The target is the stress responsive A/B barrel domain from Pandoraea.

Target sequence: MNTTPLADAAHAAEPADSAEPTVAERLARRCAHMGDRAFTAREYGSAPIRHIVLLRFADGVPTEKRDQMIERFLRLKDDCRRDGRPYIRSIEYGRQESGEGNAYGFEHAFVVTFDSEGDRNYYTGEPIVRDATCFDPVHHAFKAAIGPMLAPNGVLVFDFFPGAQ

Starting binder: DDDDEVAAFRKLRDLMRSIEELYAEIDDEEERNELADEYIERIRDIYAEELGDPEWGEVVADAMREALKDGDPDAARKILFPDI

Predicted structure:
């Protein structure tokens, strides 16, 4: 697997001995080649994909607001739709419970499961998918609602195909 | 009201796209920061006037200006629309 470490994805825009493109660069090229509609088609890349989100809220965000945003994130399973139908397979949530001291301050974990790469691409949208008819407006609104409440560097995102070698 | 919220967030997205275009087209740091600031002020105003949260509009605008100091519009986009 030709990957650049996620911590340096933005800084790895400069080429070095690792001439391999980042995942973001590879996906952007693929979207440009296929077009937004094909890249986000429900059948594109039909294989389960996990989208992990770790969150840390800014210190001043009240507990009630934190709980409201967590609940809103979980409701995306029902609220995010394509052609009137939910497309997210599942969203699993939990509080950080490792006692090892290596959570980097993240307090909440979400695992979003999609049935295909196309559904994941429709969900994530920008910057790769530019055509607004080809990404999820409900998820996009959720991003804007929660964004101001997150700590600096308070989001980590990691996608993987379960069982892939 | 939900339709109004979605419309406001679409305006925010359009303004962020305008900032991204400035960074793609203008190399001079001082010039693009000055022009980007006009869009950031409109983002602040949308929070105040359409989303009913003027104090948060100021926080967002300040965070976006800080993120753009390094010439990184992706950091500013993630303030408005974090990867989630």
């Amino acid at each position: 697997m030709n990957t650049t470490p996620l911590a340096d994805a933005a800084h790895a825009a400069e080429p070095a001995d690792s001439a391999e493109p980042t995942v973001a660069e590879r996906l952007a090229r693929r979207c440009a080649h296929m077009g937004d509609r094909a890249f986000t088609a429900r059948e594109y890349g039909s294989a389960p994909i996990r989208h992990i989100v770790l969150l840390r809220f800014a210190d001043g965000v009240p507990t009630e607001k934190r709980d409201q945003m967590i609940e809103r994130f979980l409701r995306l399973k029902d609220d995010c739709r394509r052609d009137g139908r939910p497309y997210i397979r599942s969203i699993e949530y939990g509080r950080q419970e490792s006692g090892e001291g290596n959570a980097y301050g993240f307090e909440h974990a979400f695992v979003v499961t999609f049935d295909s790469e196309g559904d994941r691409n429709y969900y994530t949208g920008e910057p790769i998918v530019r055509d607004a008819t080809c990404f999820d407006p409900v998820h996009h609104a959720f991003k804007a609602a929660i964004g101001p409440m997150l700590a600096p560097n308070g989001v980590l995102v990691f996608d993987f195909f379960p069982g892939a070698q | 009201d939900d339709d109004d919220e979605v419309a406001a967030f679409r305006k925010l997205r359009d303004l962020m796209r305008s900032i991204e275009e400035l960074y793609a087209e203008i190399d001079d740091e001082e010039e693009r920061n000055e022009l980007a600031d006009e869009y950031i002020e409109r983002i602040r105003d949308i929070y105040a006037e359409e989303l009913g949260d003027p104090e948060w509009g100021e926080v967002v605008a300040d965070a976006m200006r800080e993120a753009l100091k390094d010439g990184d519009p992706d950091a500013a986009r993630k303030i408005l629309f974090p990867d989630i």

All structures and binding outcomes here were computed, and none was measured.

## Mutant 1

Val60→Met/Ile84→Asn changed two binder residues. Val60, in helix 3, rested on target Pro148. Ile84, the last residue, sat among target Val53, Leu55, Phe73, Phe142, Ile146 and Val155, its backbone hydrogen-bonded to His51, Tyr123 and His139. Computationally, this mutant bound less well than the baseline, the best design so far, and was dropped. It could not be placed reliably on the target. A polar amide probably suited that greasy pocket poorly, though Met60 may have contributed.

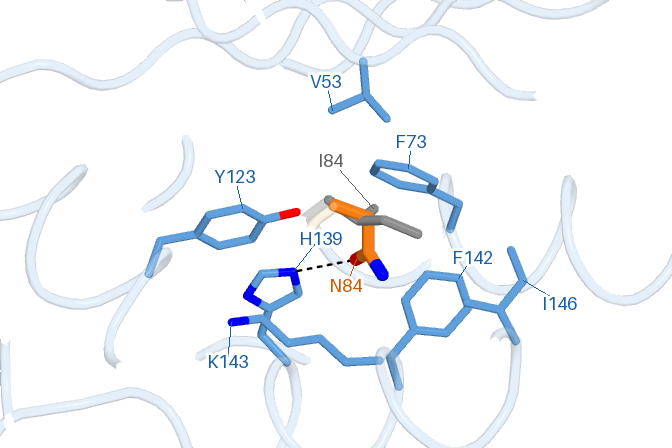
Ile84→Asn near target Phe73, Phe142 and Ile146, with the old side chain gray, the new one orange and target residues blue. Here and below, any dashes link polar atoms that lie close in one sampled model; some don't hold up in repeat predictions, and the text doesn't count them.

## Mutant 2

Arg77→Lys/Ile84→Lys altered the same terminal residue and a helix 4 arginine that lay against target Pro127. The model suggested far lower affinity, so neither edit was kept. The binding mode was again uncertain. Burying a charge among hydrophobic residues is costly, making Lys84 the likelier cause.

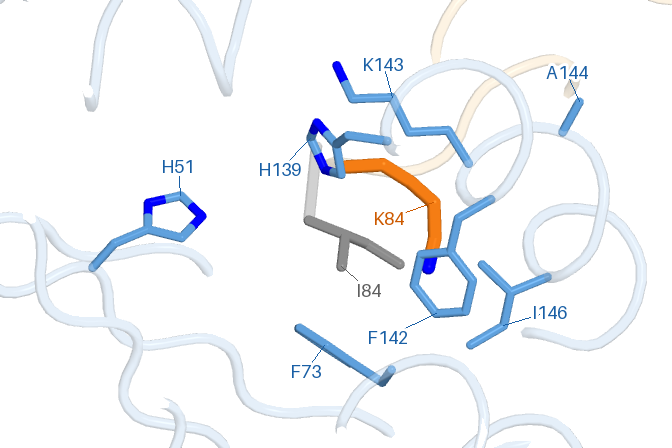
Ile84→Lys, overlaid on the earlier pose, near target Phe73, Phe142 and Ile146.

## Mutant 3

Tyr47→Val/Asp83→Ser replaced two marginal contacts: Tyr47 in helix 2 grazed target Ala144 and Pro148, and Asp83 in the tail grazed Val155 and Val157. Together the edits were predicted to improve binding, giving a new baseline. Val47 made no lasting contact, Ser83 grazed the same valines, and Ile84 lost target Val53 and Leu55. Removing a charge beside nonpolar residues may have helped, but the edits were not separated.

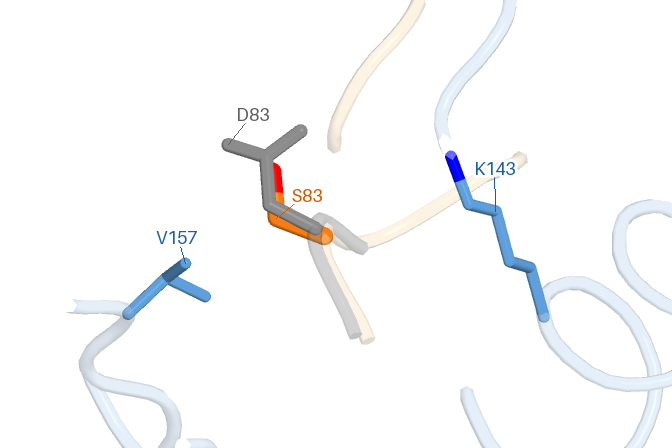
Asp83→Ser near target Lys143 and Val157.

## Mutant 4

Glu5→Asp shortened a helix 1 side chain that formed a salt bridge with target Arg72. The mutant showed a predicted gain in affinity and became the baseline. The bridge survived, while binder Val6 reached target Pro137 and binder Phe9 reached Phe135. The shorter acid may have let the helix settle more snugly.

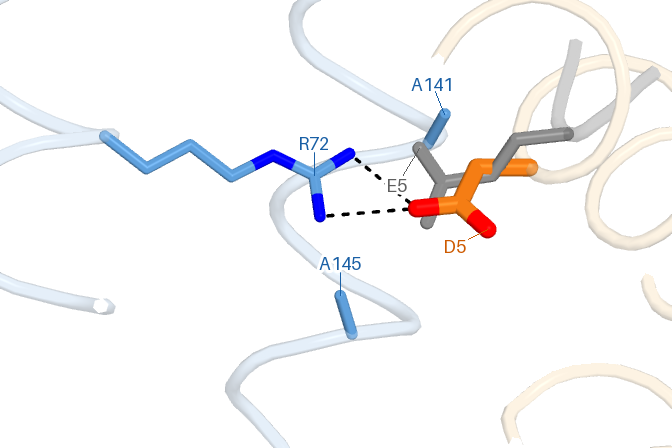
Glu5→Asp beside target Arg72.

## Mutant 5

Trp56→Leu removed a helix 3 ring that lay against target Val61 and Pro148. Computationally, the mutant bound comparably to the baseline and was not adopted. Leucine touched target Pro148 and Met149, suggesting that the large aromatic ring was dispensable.

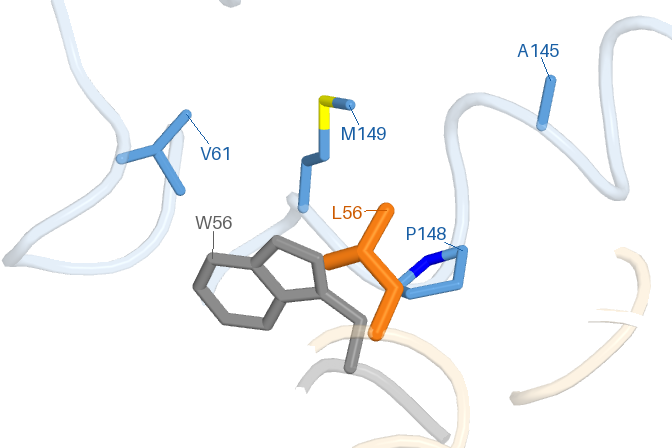
Trp56→Leu near target Val61, Pro148 and Met149.

## Mutant 6

Ile79→Asp put a charge in helix 4, where isoleucine only brushed target Gly147. The model suggested lower affinity, and Ile79 stayed. Aspartate found no lasting partner, and although binder Phe9 gained target Pro137, binder Asp53 lost its salt bridge to target Lys65. Position 79 may need a nonpolar side chain to support the binder's own fold.

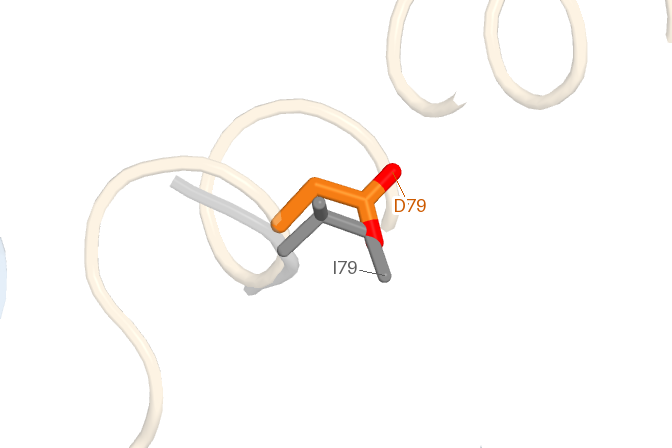
Ile79→Asp, with no target residue close enough to draw.

## Mutant 7

Pro82→Gln changed a tail residue nestled against target Lys143, Gly147 and Leu150. If this edit were made, binding would probably be severely compromised, so it was discarded. No dependable complex emerged. Proline's rigid ring likely both filled this spot and steered Ile84 into its pocket.

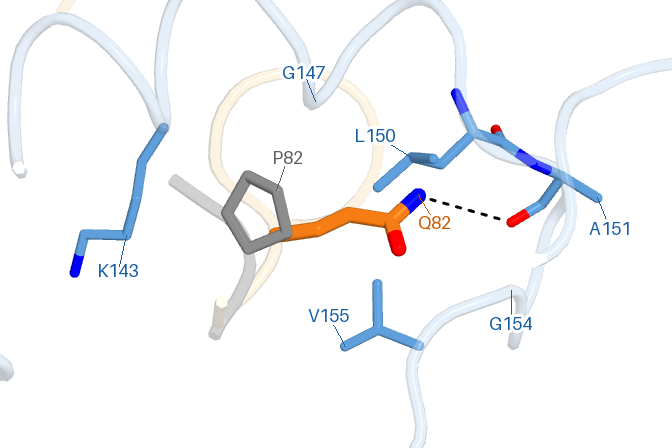
Pro82→Gln near target Lys143, Gly147 and Leu150.

## Mutant 8

Ile79→Val trimmed one carbon from the residue brushing target Gly147. Compared with the baseline, the mutant gained predicted affinity and was carried forward. Valine brushed Gly147 just as lightly, so the contacts did not explain the gain. A smaller nonpolar group may have fitted better within the binder.

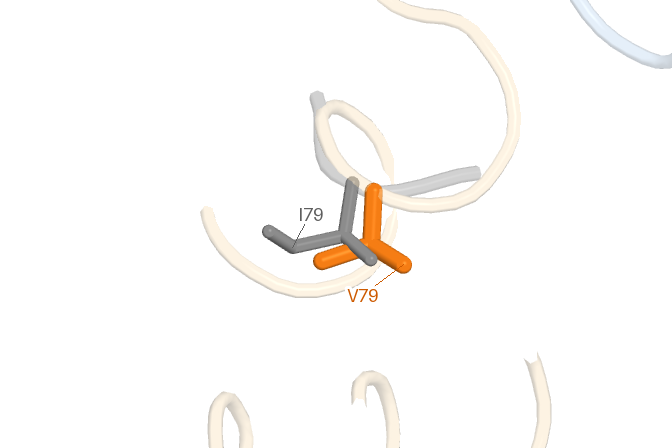
Ile79→Val, with no target residue close enough to draw.

## Mutant 9

Phe9→His/Asp53→Glu/Arg77→Phe changed three sites. Phe9 in helix 1 covered target Phe135, Pro137, His140 and Ala141, the loop residue Asp53 paired with target Lys65, and Arg77 touched target Pro127. Computationally, the mutant bound far less well and was dropped. His9 kept only His140 and Ala141, Glu53 kept the bridge, and Phe77 shifted to target Glu126. Binder Leu51 also lost target Ala144. Weaker hydrophobic packing at position 9 was a plausible cause, though not an isolated one.

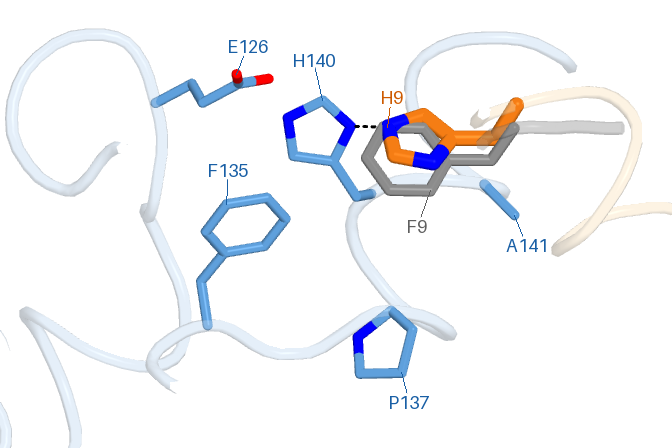
Phe9→His near target Phe135, Pro137, His140 and Ala141.

## Mutant 10

Asp74→Tyr replaced a helix 4 residue that had no consistent partner on the target. The model suggested reduced affinity, and the baseline stood. The tyrosine did reach target Pro127, so the contacts left the loss unexplained. An added contact did not guarantee a better prediction.

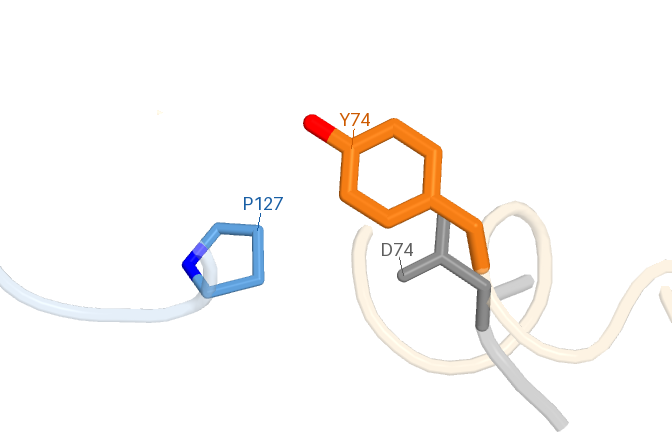
Asp74→Tyr beside target Pro127.

## Mutant 11

Glu20→Trp/Asp53→Glu altered two salt bridges, from Glu20 in helix 1 to target Arg130 and from Asp53 to target Lys65. The pair was expected to compromise binding badly and was not kept. Trp20 leaned on Arg130 without pairing with its charge, while Glu53 held its bridge. Binder Phe9 lost target Phe135, and binder Leu51 lost Ala144. The missing charge pair may have mattered, but Glu53, shared with mutant 9, could not be cleared.

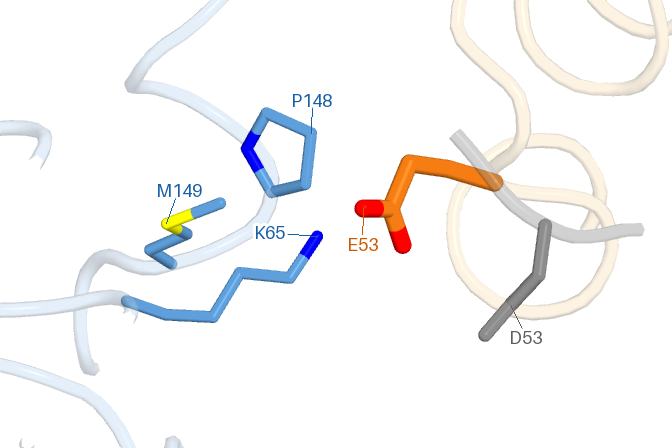
Asp53→Glu near target Lys65, with the old binder overlaid on the new pose.

## Mutant 12

Val79→Gln revisited the light contact with target Gly147. Against the baseline, the mutant showed a large predicted loss of affinity, and Val79 remained. Glutamine made no lasting contact, and binder Leu51, Asp53 and Trp56 lost target Ala144, Lys65 and Met149, respectively. As with aspartate, a polar group here seemed to disturb the binder well beyond the edited site.

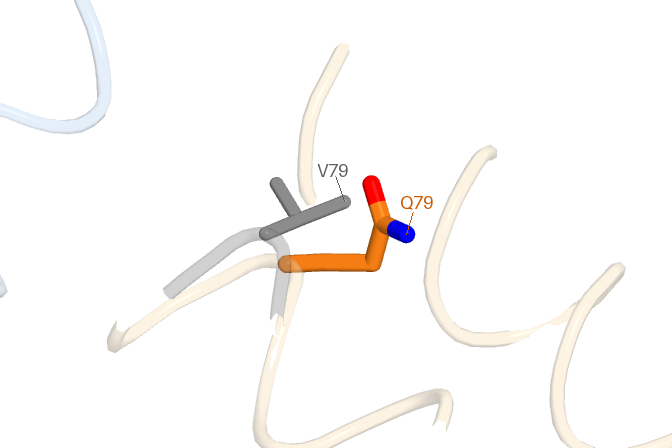
Val79→Gln, with no target residue close enough to draw.

## Mutant 13

Phe9→Arg swapped the ring covering target Phe135, Pro137, His140 and Ala141 for a flexible cation. Computationally, the mutant bound much more weakly and was set aside. Arg9 moved toward target Ala144 and Ala145, hydrogen-bonding to the Ala144 backbone. Binder Asp5 lost target Arg72, and binder Val6 lost Pro137. The phenyl ring had probably held helix 1 in place, which one hydrogen bond could not do.

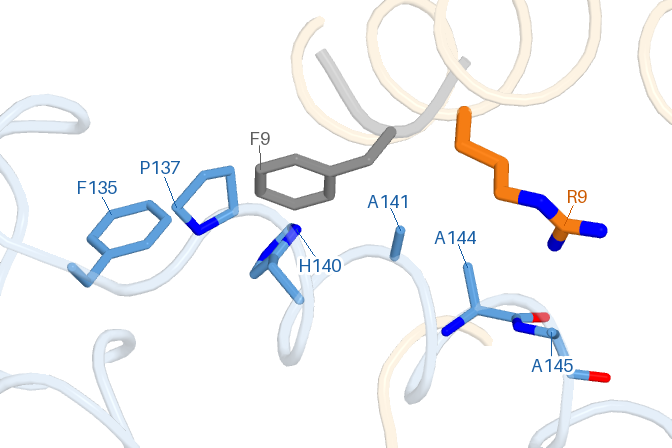
Phe9→Arg near target Phe135, Pro137, Ala141 and Ala144.

## Mutant 14

Arg17→Glu reversed a charge in helix 1. The arginine formed a salt bridge with target Glu126 and a hydrogen bond to the backbone of target Arg130, despite that residue's nearby positive charge. The model suggested lower affinity, so Arg17 stayed. Glu17 lost both bonds and faced Glu126, which likely repelled it. Binder Arg77 left target Pro127 to pair with Glu126, apparently without making up the loss.

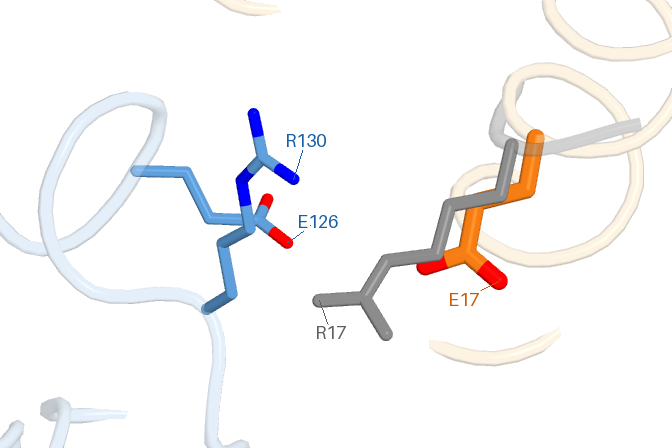
Arg17→Glu near target Glu126 and Arg130.

## Mutant 15

Val47→Tyr/Arg77→Tyr restored the original residue at 47, where valine now skimmed target Pro148, and replaced the arginine on target Pro127. These edits were expected to improve binding, and both entered the baseline. Tyr47 lay against target Ala144 and Pro148 and hydrogen-bonded to the Ala144 backbone. Tyr77 touched and hydrogen-bonded to target Glu126. Binder Arg17 lost its hydrogen bond to target Arg130, and binder Leu51 lost Ala144. Each tyrosine offered both a ring and a hydroxyl, so either could have driven the gain.

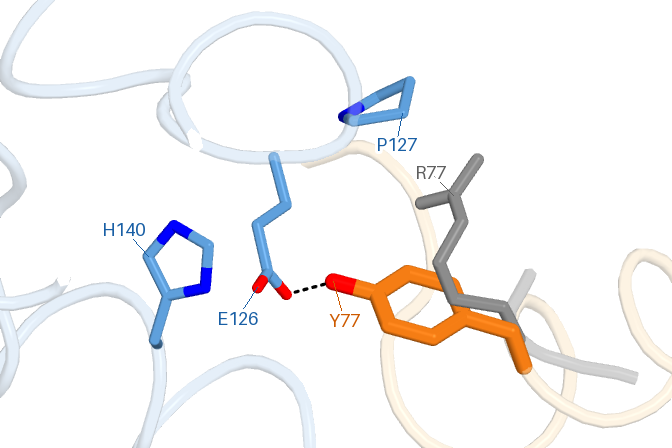
Arg77→Tyr near target Glu126, Pro127 and His140.

## Mutant 16

Asp2→Leu/Trp56→Asp/Asp74→Tyr spanned three helices. Asp2 sat near the similarly charged target Asp79, Trp56 touched target Val61, Pro62, Pro148 and Met149, and Asp74 had no regular partner. The mutant showed a predicted gain in affinity over the baseline and replaced it. Leu2 rested against Asp79, Asp56 bridged to target Lys65 while retaining Pro148, and Tyr74 met target Pro127. Relieved repulsion and the extra salt bridge were plausible reasons. Tyr74 had been unfavorable alone, so it was either offset or better suited to its new neighbors.

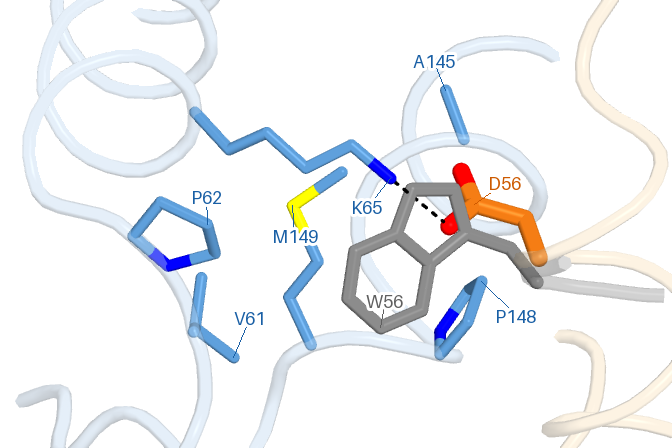
Trp56→Asp near target Lys65, Pro148 and Met149.

## Mutant 17

Val59→Ile/Leu80→Pro changed a helix 3 contact with target Pro148 and a helix 4 residue that skimmed target Lys143 and Ala144. Computationally, the mutant bound about as well as the baseline, which was retained. Ile59 still touched Pro148, and the backbone of Pro80 hydrogen-bonded to that of Ala144. Proline was perhaps tolerated because the helix ended there.

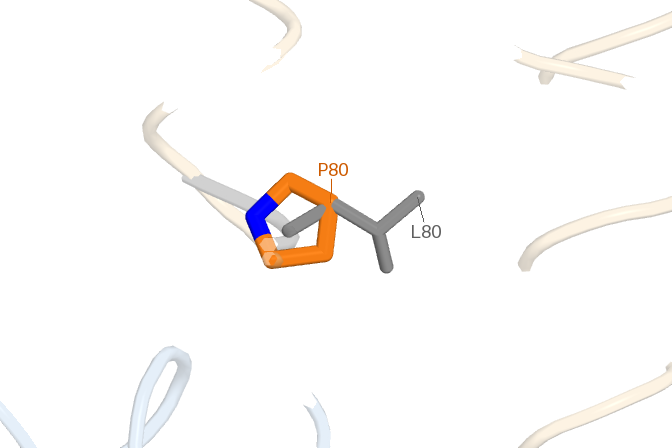
Leu80→Pro, with no target residue close enough to draw.

## Mutant 18

Lys78→Asn/Ile84→Val combined a helix 4 residue lacking regular target contacts with the residue lodged among target Phe73, Phe142, Ile146 and Val155. The model left affinity about where it was, and neither edit was adopted. Asn78 remained unengaged. Val84 kept those contacts and the backbone hydrogen bonds to target His51 and Tyr123, and added Val53 and Lys143. Unlike asparagine or lysine, valine preserved the branched, nonpolar character this pocket seemed to need.

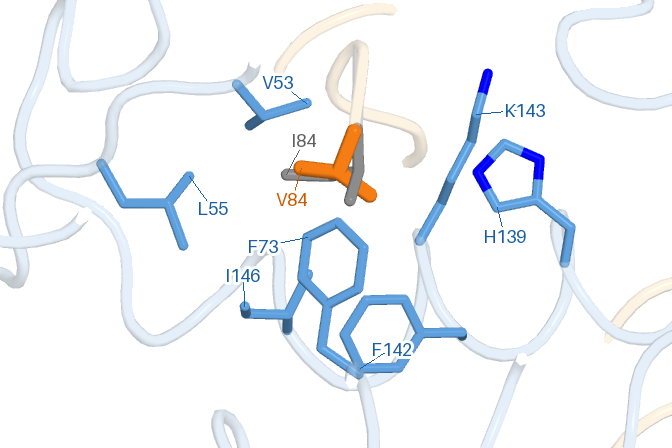
Ile84→Val among target Val53, Phe73, Phe142 and Ile146.

## What the predictions favor

The best design was mutant 16, predicted to bind far better than the start, with a confidently modelled interface. It carried Asp2→Leu/Glu5→Asp/Trp56→Asp/Asp74→Tyr/Arg77→Tyr/Ile79→Val/Asp83→Ser.

Final binder: DLDDDVAAFRKLRDLMRSIEELYAEIDDEEERNELADEYIERIRDIYAEELGDPEDGEVVADAMREALKDGDPYAAYKVLFPSI

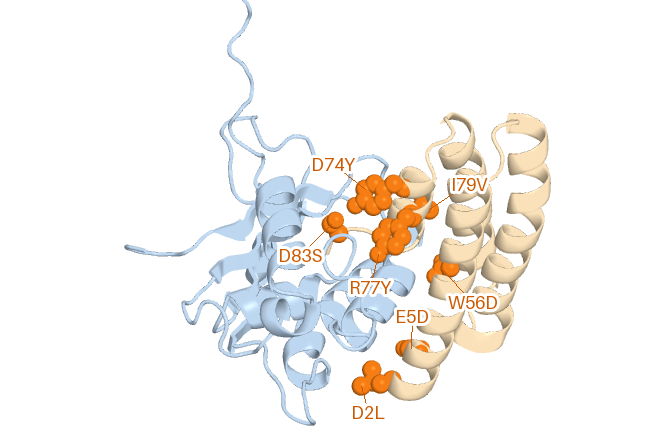
The final complex, with the target pale blue, the binder pale orange and side chains that differ from the start as orange spheres.

The predictions favored two hydrophobic anchors. One was the binder's tail, with proline at 82 and isoleucine or valine at 84 entering the pocket around target Phe73, Phe142 and Ile146. The other was binder Phe9, covering target Phe135, Pro137, His140 and Ala141. Between them, binder Tyr47, Val59 and Val60 gathered around target Pro148, and position 79 did best with valine despite hardly meeting the target.

Around these anchors, the favored designs matched the target's charges. Binder Asp5 faced target Arg72, and Asp53 and Asp56 faced Lys65. Binder Arg13, Arg17 and Tyr77 lined the target loop bearing Glu126, and uncharged Leu2 met target Asp79. The support for positions 2, 47, 56 and 77 came from combined edits and was less certain.

The predictions argued against polar or charged side chains at binder positions 9, 79 and 84, against giving up Pro82, and against an acid at 17 facing target Glu126.